# Questions on a nanobody against a STAS/SEC14 domain-containing protein

The target is a bacterial STAS/SEC14 domain-containing protein.

Target sequence: MTTVRVETEISFDKLLKAVEQLSQNDLEQLMNQVLALQARHKAPSLPKDESDLMLKISQGLPSETRKRLGKLVARRQEEKLTPEEHQELLRLTDLLEKSDAERMKHISELARIRGVSIEVLMEELGISQCAHA

Starting nanobody, numbered sequentially from its first residue: EVQLVESGGGLVQAGGFLRLSCELRGSTVDKYAMAWFRQAPGKEREFVAGMNPYGGYAEFVKGRFTISRDNAKSTVYLQMSSLKPEDTAIYFCARGTKGWLGLNPDYYIYWGRGTQVTVSS

The two are predicted to dock like this:
């Protein structure tokens, strides 16, 4: 199988239209990657403690692991989960919960440093959609 | 074991109202991300509304559906108004992690069996 890379320019409008075609899963993954990109772009201009927190916040559960967890949850609902898959589900659930707790810990610390609420900071970073609040 | 039990679905005329309830057994609701998803025949489950412990929430049915919770009853609600035939679907309640309000079903570990909402034109 052969893959060819092509460099091209695309307008922002075309990019937005492409993003609109993403599934909710892919859209959420894109949002996480945008956060990581913002962290890298802003890191040289931020105080070190803030740049460290931004990088830690951008580090979520790997996409492959999250997709595997979702598949196991779906198989449990279909009552097709093997005993080995059940143990894997428990492990990945713990990993997800720990990862989310660490991210929220860092978000809370950054919000305190910046003097804003956690909700405001999450909106500023684009990691929570507070639509129509 | 954590169990989610939805109720309140049914047949309603367009423009009508419904309130869905989701009782969590074996879990509290105030420490976790809670969400409603829906699935129409032949479609993937899609996020409808959700909330997290930190005051964040999201809704994808602009201005018509509101999520809320009653911590004492371990219950989450979806208040549905101005219902349209395209809202016809099975509605699922889901519990996620302690911090993250995700749009992706993969972030939600516990699910109810769903309750049918049918909106006639």

Every structure and every effect on binding described here is computed, a reasonable guess from a structure prediction model and not a laboratory measurement.

## CDR2 and CDR3 against the target's helices

True or false: compared with the template, meaning the best design so far, G55V + I109R + Y110F changes predicted binding very little?

False; predicted binding deteriorates, and the starting nanobody remains the template. Its Ile109, in CDR3, lies against target Leu69 and Thr93, while its backbone hydrogen-bonds to target Arg76. Gly55 in CDR2 and Tyr110 in CDR3 only graze target Glu119 and Arg76. The mutant has no reliably modelled interface, so its new contacts cannot be read. A charged arginine probably suits the Leu69 surface poorly, though three substitutions share the result.

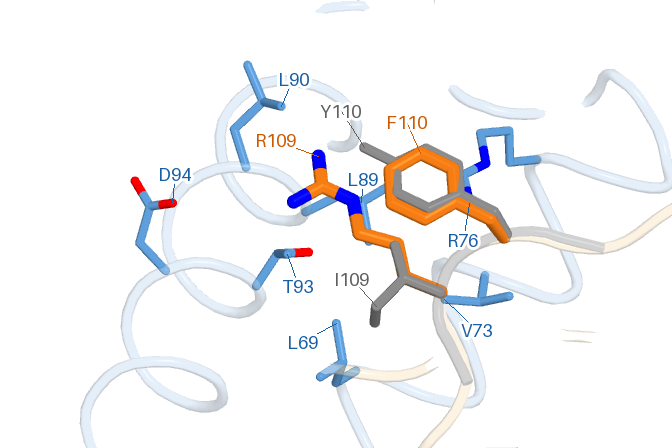
I109R and Y110F laid onto the earlier pose, near target Leu69, Val73, Arg76 and Thr93; the old side chains are gray, the new ones orange and the target's residues blue. In every panel, a dashed line is a polar contact in that particular model; the text counts only contacts that most of the models share.

Would Y54D + Y57I + R95N strengthen the nanobody's predicted grip?

No, the grip is predicted to weaken, and the template stays as it is. Tyr54 in CDR2 rests on target Met104 and Ile118, and Arg95 in CDR3 forms a salt bridge with target Glu97. Tyr57, also in CDR2, has slight contact with target Gln129, Cys130 and Ala131. The model cannot place this mutant with confidence. Aspartate is a poor match for two nonpolar side chains, and asparagine has no charge to offer Glu97; either loss may matter.

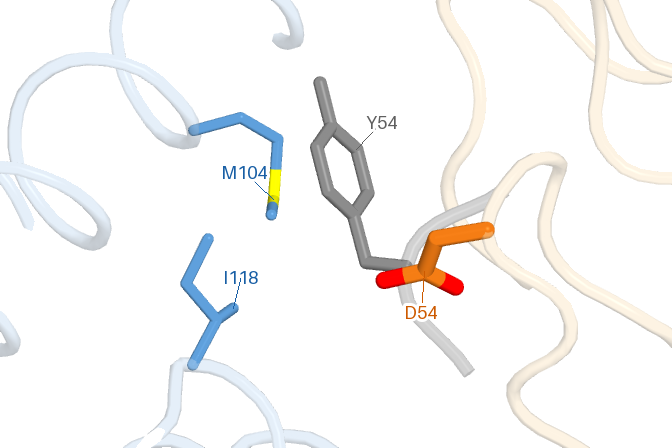
Y54D laid onto the earlier pose, beside target Met104 and Ile118.

Is the A58T + D106N mutant a weaker or stronger partner for the target?

Stronger, according to the prediction, and both substitutions enter the template. In CDR2, Ala58 has only slight contact with target Gln129, whereas the Thr58 side chain hydrogen-bonds to that residue's backbone. In CDR3, Asp106 sits against target Gly70; Asn106 keeps that contact, adds target Arg66, and hydrogen-bonds through its side chain to the Arg66 backbone. The new hydrogen bonds may help, but the pair does not show which substitution matters.

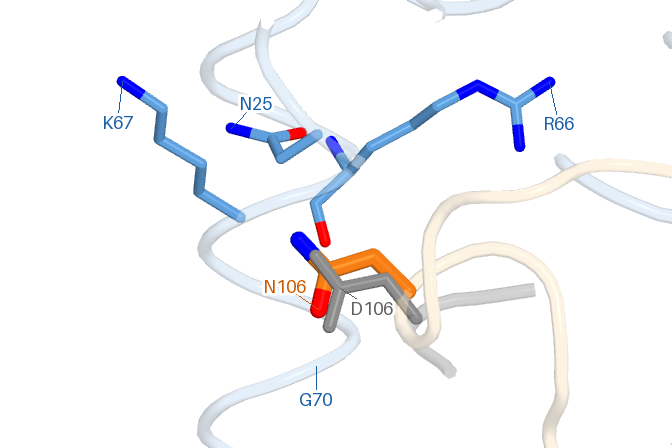
D106N near target Asn25, Arg66, Lys67 and Gly70.

## The CDR2 edge and the middle of CDR3

Does T58S + E59I do anything to predicted binding at all?

Not really; it is about neutral, and the template is unchanged. Thr58 loses its hydrogen bond to the Gln129 backbone when it becomes serine, and Glu59, at the end of CDR2, gives up a faint contact with target His132. Neither replacement has a steady contact of its own. The likely lesson is that this edge carries little of the predicted binding, which also tempers any credit given to Thr58.

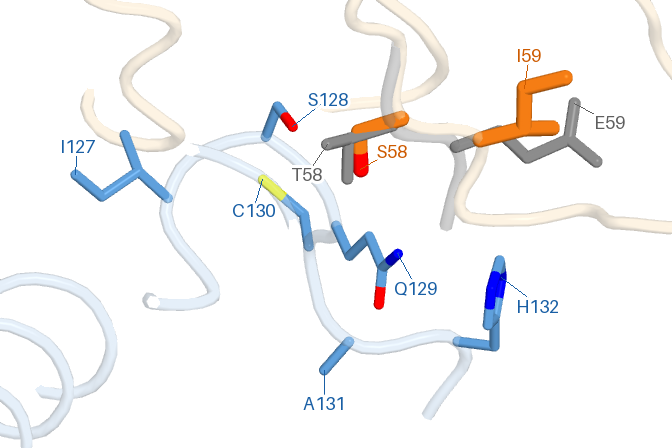
T58S and E59I near target Ser128, Gln129, Ala131 and His132.

True or false: compared with the template, Y57K + I109V changes predicted binding very little?

True, and the template stays. In CDR2, Tyr57 leans on target Cys130, while Lys57 only brushes target Ser128 and Gln129. In CDR3, Ile109 covers target Leu69, Thr93 and Leu96; Val109 covers Leu69, Val73 and Thr93, and still hydrogen-bonds through its backbone to Arg76. Leu103 loses a backbone hydrogen bond to target Glu28. Valine is smaller but also nonpolar, which may be why position 109 accepts it.

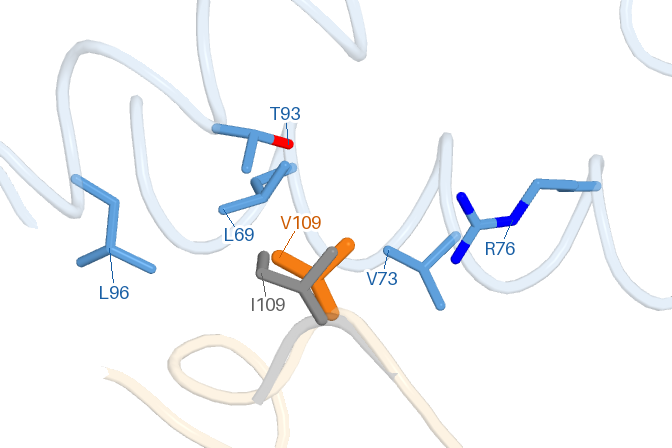
I109V near target Leu69, Val73, Arg76, Thr93 and Leu96.

Would G56Y + N106L + Y107D strengthen the predicted grip?

Yes, binding is predicted to improve, and all three substitutions are carried forward. Gly56 in CDR2 has little contact beyond a touch on target Ser128; Tyr56 spreads over target Glu119, Met122 and Glu123. In CDR3, Tyr107 contacts and hydrogen-bonds to target Arg66, and Asp107 replaces this with a salt bridge. Leu106 gives up Asn106's hydrogen bond to the Arg66 backbone. The pose also shifts: Tyr110 settles against Arg76, while Phe47, Phe60 and Leu103 lose contacts with target Gln24 or Glu28. The opposite charges at Asp107 and Arg66 may contribute, but the trio cannot be separated.

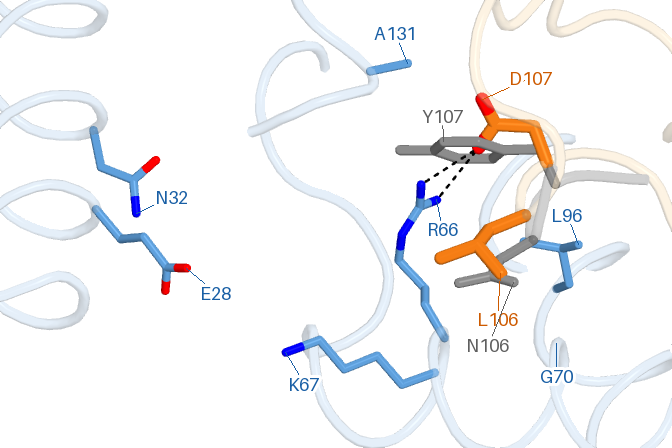
N106L and Y107D near target Arg66, Lys67, Gly70 and Leu96.

Is the Y54F + G96A + D107Y + Y110N mutant a weaker or stronger partner for the target?

Much weaker, the model suggests, so the template is kept. There, Tyr54 rests on target Met104 and Ile118, Asp107 pairs with Arg66, Tyr110 lies against Arg76, and Gly96 in CDR3 comes just within reach of Glu97. None of these can be traced in the mutant, whose placement is uncertain. Tyrosine at 107 cannot supply the negative charge of the salt bridge, a plausible part of the loss, but four substitutions arrive together.

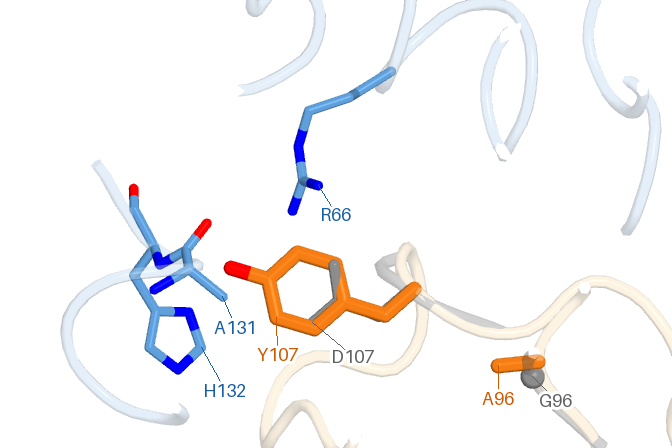
D107Y and G96A laid onto the earlier pose, near target Arg66, Ala131 and His132.

## Along the CDR3 loop

Does K98N + Y110Q do anything to predicted binding?

Yes, it weakens it, and the template does not change. Lys98 has a slight contact with target Glu97; Asn98 appears to do more, hydrogen-bonding to the Glu97 backbone and sitting against target Asp100. Meanwhile Tyr110 gives up its broad contact with Arg76 for glutamine's marginal one, and Ile109 no longer reaches Leu96. The loss of an aromatic surface at 110 may outweigh the gain at 98, though the two are not tested apart.

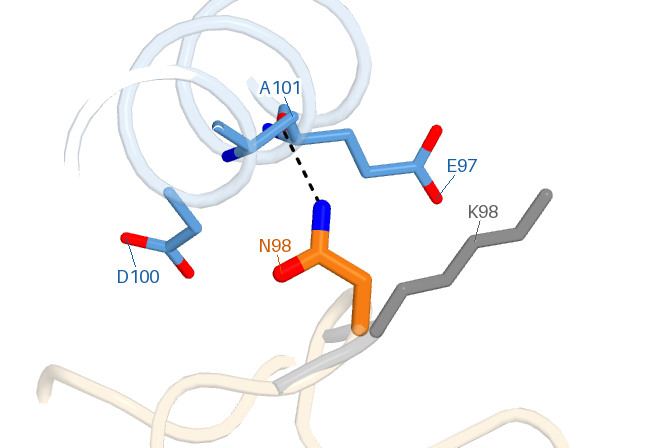
K98N near target Glu97, Asp100 and Ala101.

True or false: compared with the template, Y108L changes predicted binding very little?

False; predicted binding deteriorates greatly, and Tyr108 stays in the template. This CDR3 tyrosine makes only a faint contact with target Val73, and the mutant yields no dependable pose to compare. As a lone substitution, it does carry the whole effect. The contacts do not explain why so slight a neighbor should matter so much.

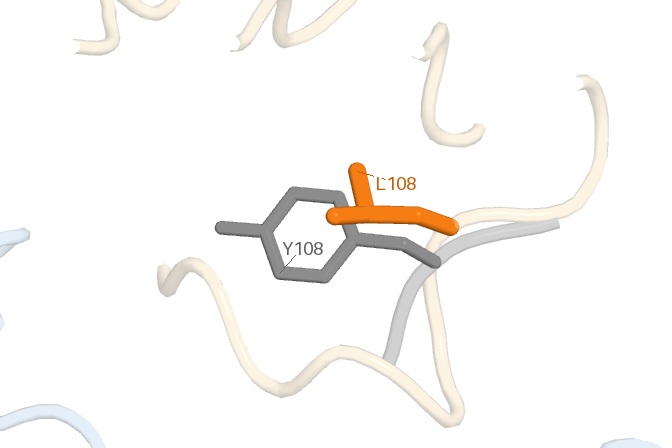
Y108L, with no target residue close enough to be drawn.

Would G96K + G99N + I109N strengthen the predicted grip?

No, it weakens it severely, and the template holds. Ile109 sits against target Thr93 and Leu96 and keeps its backbone hydrogen bond to Arg76. Gly96 and Gly99, both in CDR3, have only passing contact with target Glu97 and Met104. The mutant's interface cannot be modelled reliably. Polar asparagine is probably a poor substitute for isoleucine beside Leu96, but the two glycine replacements may be just as responsible.

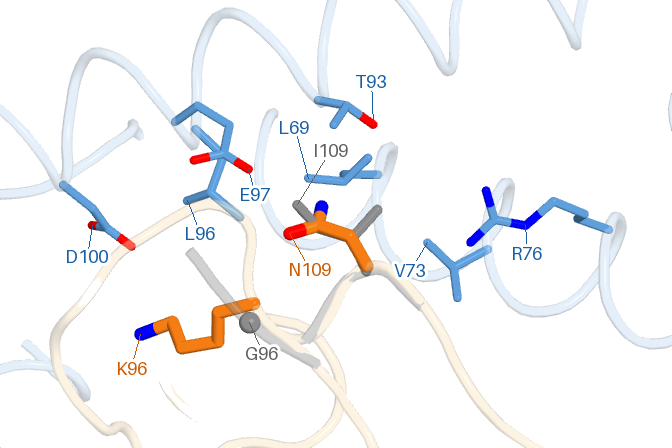
I109N and G96K laid onto the earlier pose, near target Leu69, Arg76, Thr93, Leu96 and Glu97.

Is the L103G mutant a weaker or stronger partner for the target?

Stronger, by prediction, and Gly103 joins the template. Leu103, in CDR3, rests on target Ser128; glycine, with no side chain to offer, only skims Ser128 and Ala131. This substitution stands alone, so the gain belongs to it, yet the contacts shrink and do not explain the improvement.

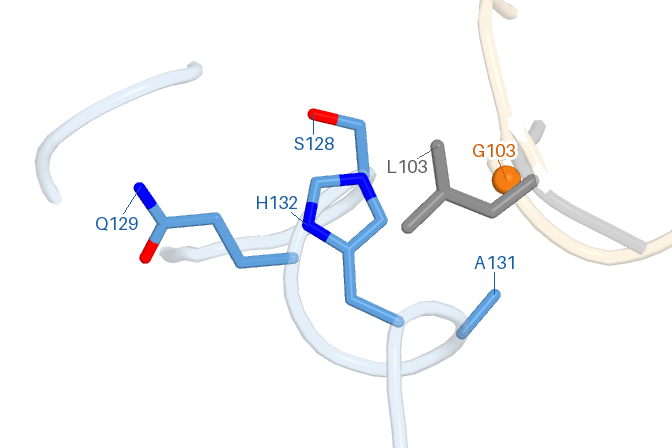
L103G near target Ser128, Gln129, Ala131 and His132.

## Position 109, the Arg66 contact and the loop tip

Does Y57I + I109P do anything to predicted binding?

Yes, it strengthens it, and both substitutions are kept. Tyr57 has no steady target contact in this template, and Ile57 gains only a light one with target Glu123. Ile109 touches Leu69, Thr93 and Leu96; Pro109 lets go of Leu69 but holds the other two, along with the backbone hydrogen bond to Arg76. Proline preserves a nonpolar surface here, but the contacts do not account for the gain or say which substitution brings it.

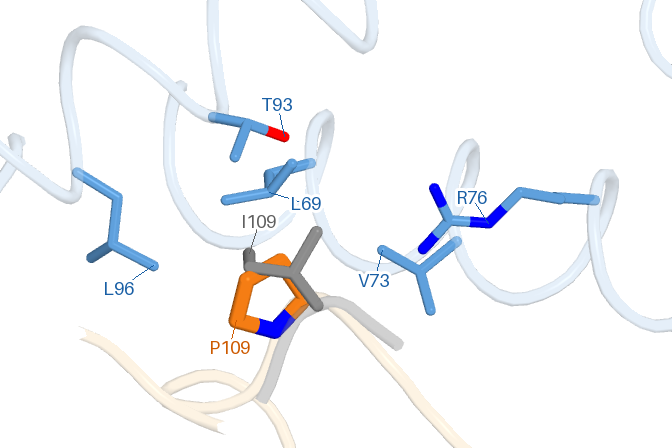
I109P near target Leu69, Val73, Arg76, Thr93 and Leu96.

True or false: compared with the template, L106I + D107F + Y108K changes predicted binding very little?

False; binding is predicted to deteriorate sharply, and the template stands. Asp107 holds its salt bridge with Arg66, Leu106 has light contact with Arg66, Gly70 and Leu96, and Tyr108 still only grazes Val73. No trustworthy interface emerges for the mutant. Phenylalanine cannot replace aspartate's charge, which may be one cause, but the loss of Tyr108 is another candidate.

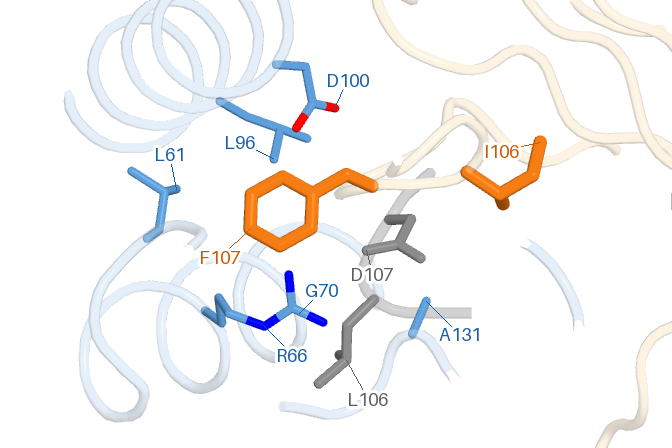
D107F and L106I laid onto the earlier pose, near target Arg66, Gly70, Leu96 and Asp100.

Would A33S + E59Y + N104L + L106N strengthen the predicted grip?

Yes, it does so in the model, and all four substitutions enter the template. Position 33, in CDR1, and position 59 have no steady target contact before or after. Asn104, in CDR3, touches target Arg66, Ala131 and His132 lightly; Leu104 instead sits firmly against Asn25, Glu28 and Gln29. Asn106 rests on Arg66, where Leu106 has only light contact. Tyr56 also gains target Ile127 and a hydrogen bond to Gln129, while Phe60 loses its contact with Gln129. The fuller contacts may explain the gain, without singling out one substitution.

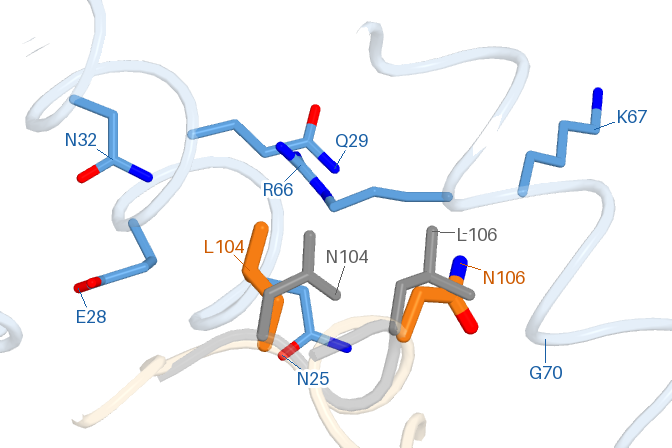
N104L and L106N with the old binder laid onto the new pose, near target Asn25, Glu28, Gln29 and Arg66.

Is the T97A + K98L + D107Y mutant a weaker or stronger partner for the target?

Far weaker, it appears from the prediction, and the template is retained. Thr97, in CDR3, lies against target Leu96, Glu97 and Asp100 and hydrogen-bonds to Asp100. Asp107 pairs with Arg66, and Lys98 has slight contact with Glu97 and Met104. The mutant's pose is too uncertain to interpret. Alanine lacks threonine's hydroxyl and tyrosine lacks aspartate's charge, so two polar links are probably lost together.

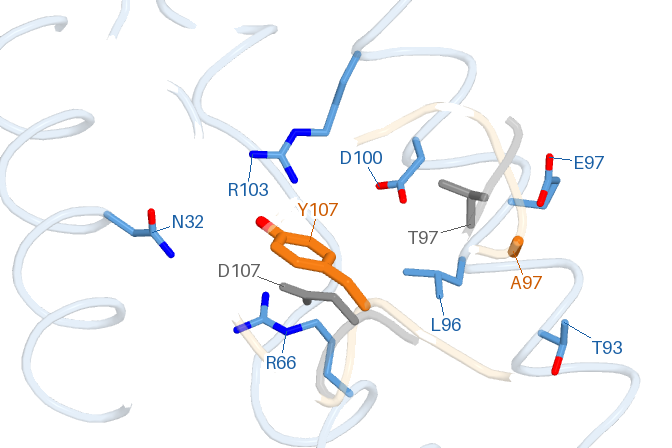
T97A and D107Y laid onto the earlier pose, near target Arg66, Leu96, Glu97 and Asp100.

Does K98R + W100D + P109N do anything to predicted binding?

Yes, it weakens it drastically, and the template is untouched. Trp100, in CDR3, spreads across target Ile57, Asp100, Arg103, Met104, Ile107 and Ile127, while Pro109 sits against Thr93 and Leu96. The mutant offers no interface that can be read with confidence. Small, charged aspartate is unlikely to cover Trp100's largely nonpolar surroundings, though the other two substitutions may add to the damage.

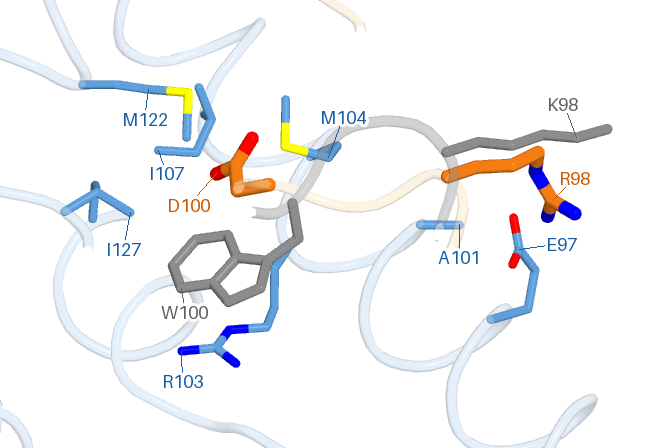
W100D and K98R laid onto the earlier pose, near target Glu97, Arg103, Met104, Ile107 and Ile127.

## The final design

The best design overall is the A33S + E59Y + N104L + L106N mutant, which also carries the substitutions kept before it. It is predicted to bind far better than the starting nanobody.

Final nanobody: EVQLVESGGGLVQAGGFLRLSCELRGSTVDKYSMAWFRQAPGKEREFVAGMNPYGYITYFVKGRFTISRDNAKSTVYLQMSSLKPEDTAIYFCARGTKGWLGGLPNDYPYWGRGTQVTVSS

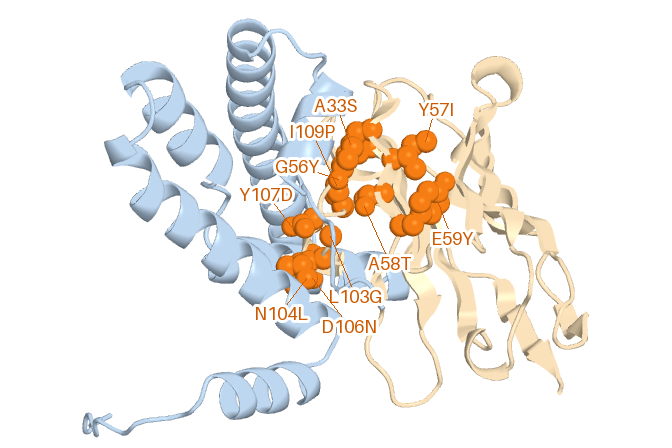
The whole final complex, with the target pale blue, the binder pale orange, and side chains that differ from the start shown as orange spheres.

## What this target wants from a binder

The predictions favor broad, aromatic side chains where the nanobody meets the target's nonpolar patches: Trp100 across Met104, Ile107 and Ile127, Tyr54 on Met104 and Ile118, and Tyr56 near Met122 and Ile127. They favor a nonpolar residue at 109, where valine is neutral and proline belongs to an improved pair, while arginine and asparagine appear only in weakened mutants. Leu104 seems useful against Asn25, Glu28 and Gln29.

Charge and polarity matter nearby. Asp107 suits Arg66, and Thr97 suits Asp100, though their replacements are always tested in company. Position 106 is less clear, since both asparagine and leucine appear in improved mutants.

Two lessons come from single substitutions: keep Tyr108, and prefer glycine to leucine at 103. The contacts explain neither. Positions 57 to 59 look more forgiving. What the predictions advise against is placing charge on the nonpolar patches, removing the acid that faces Arg66, or changing several CDR3 contact residues at once.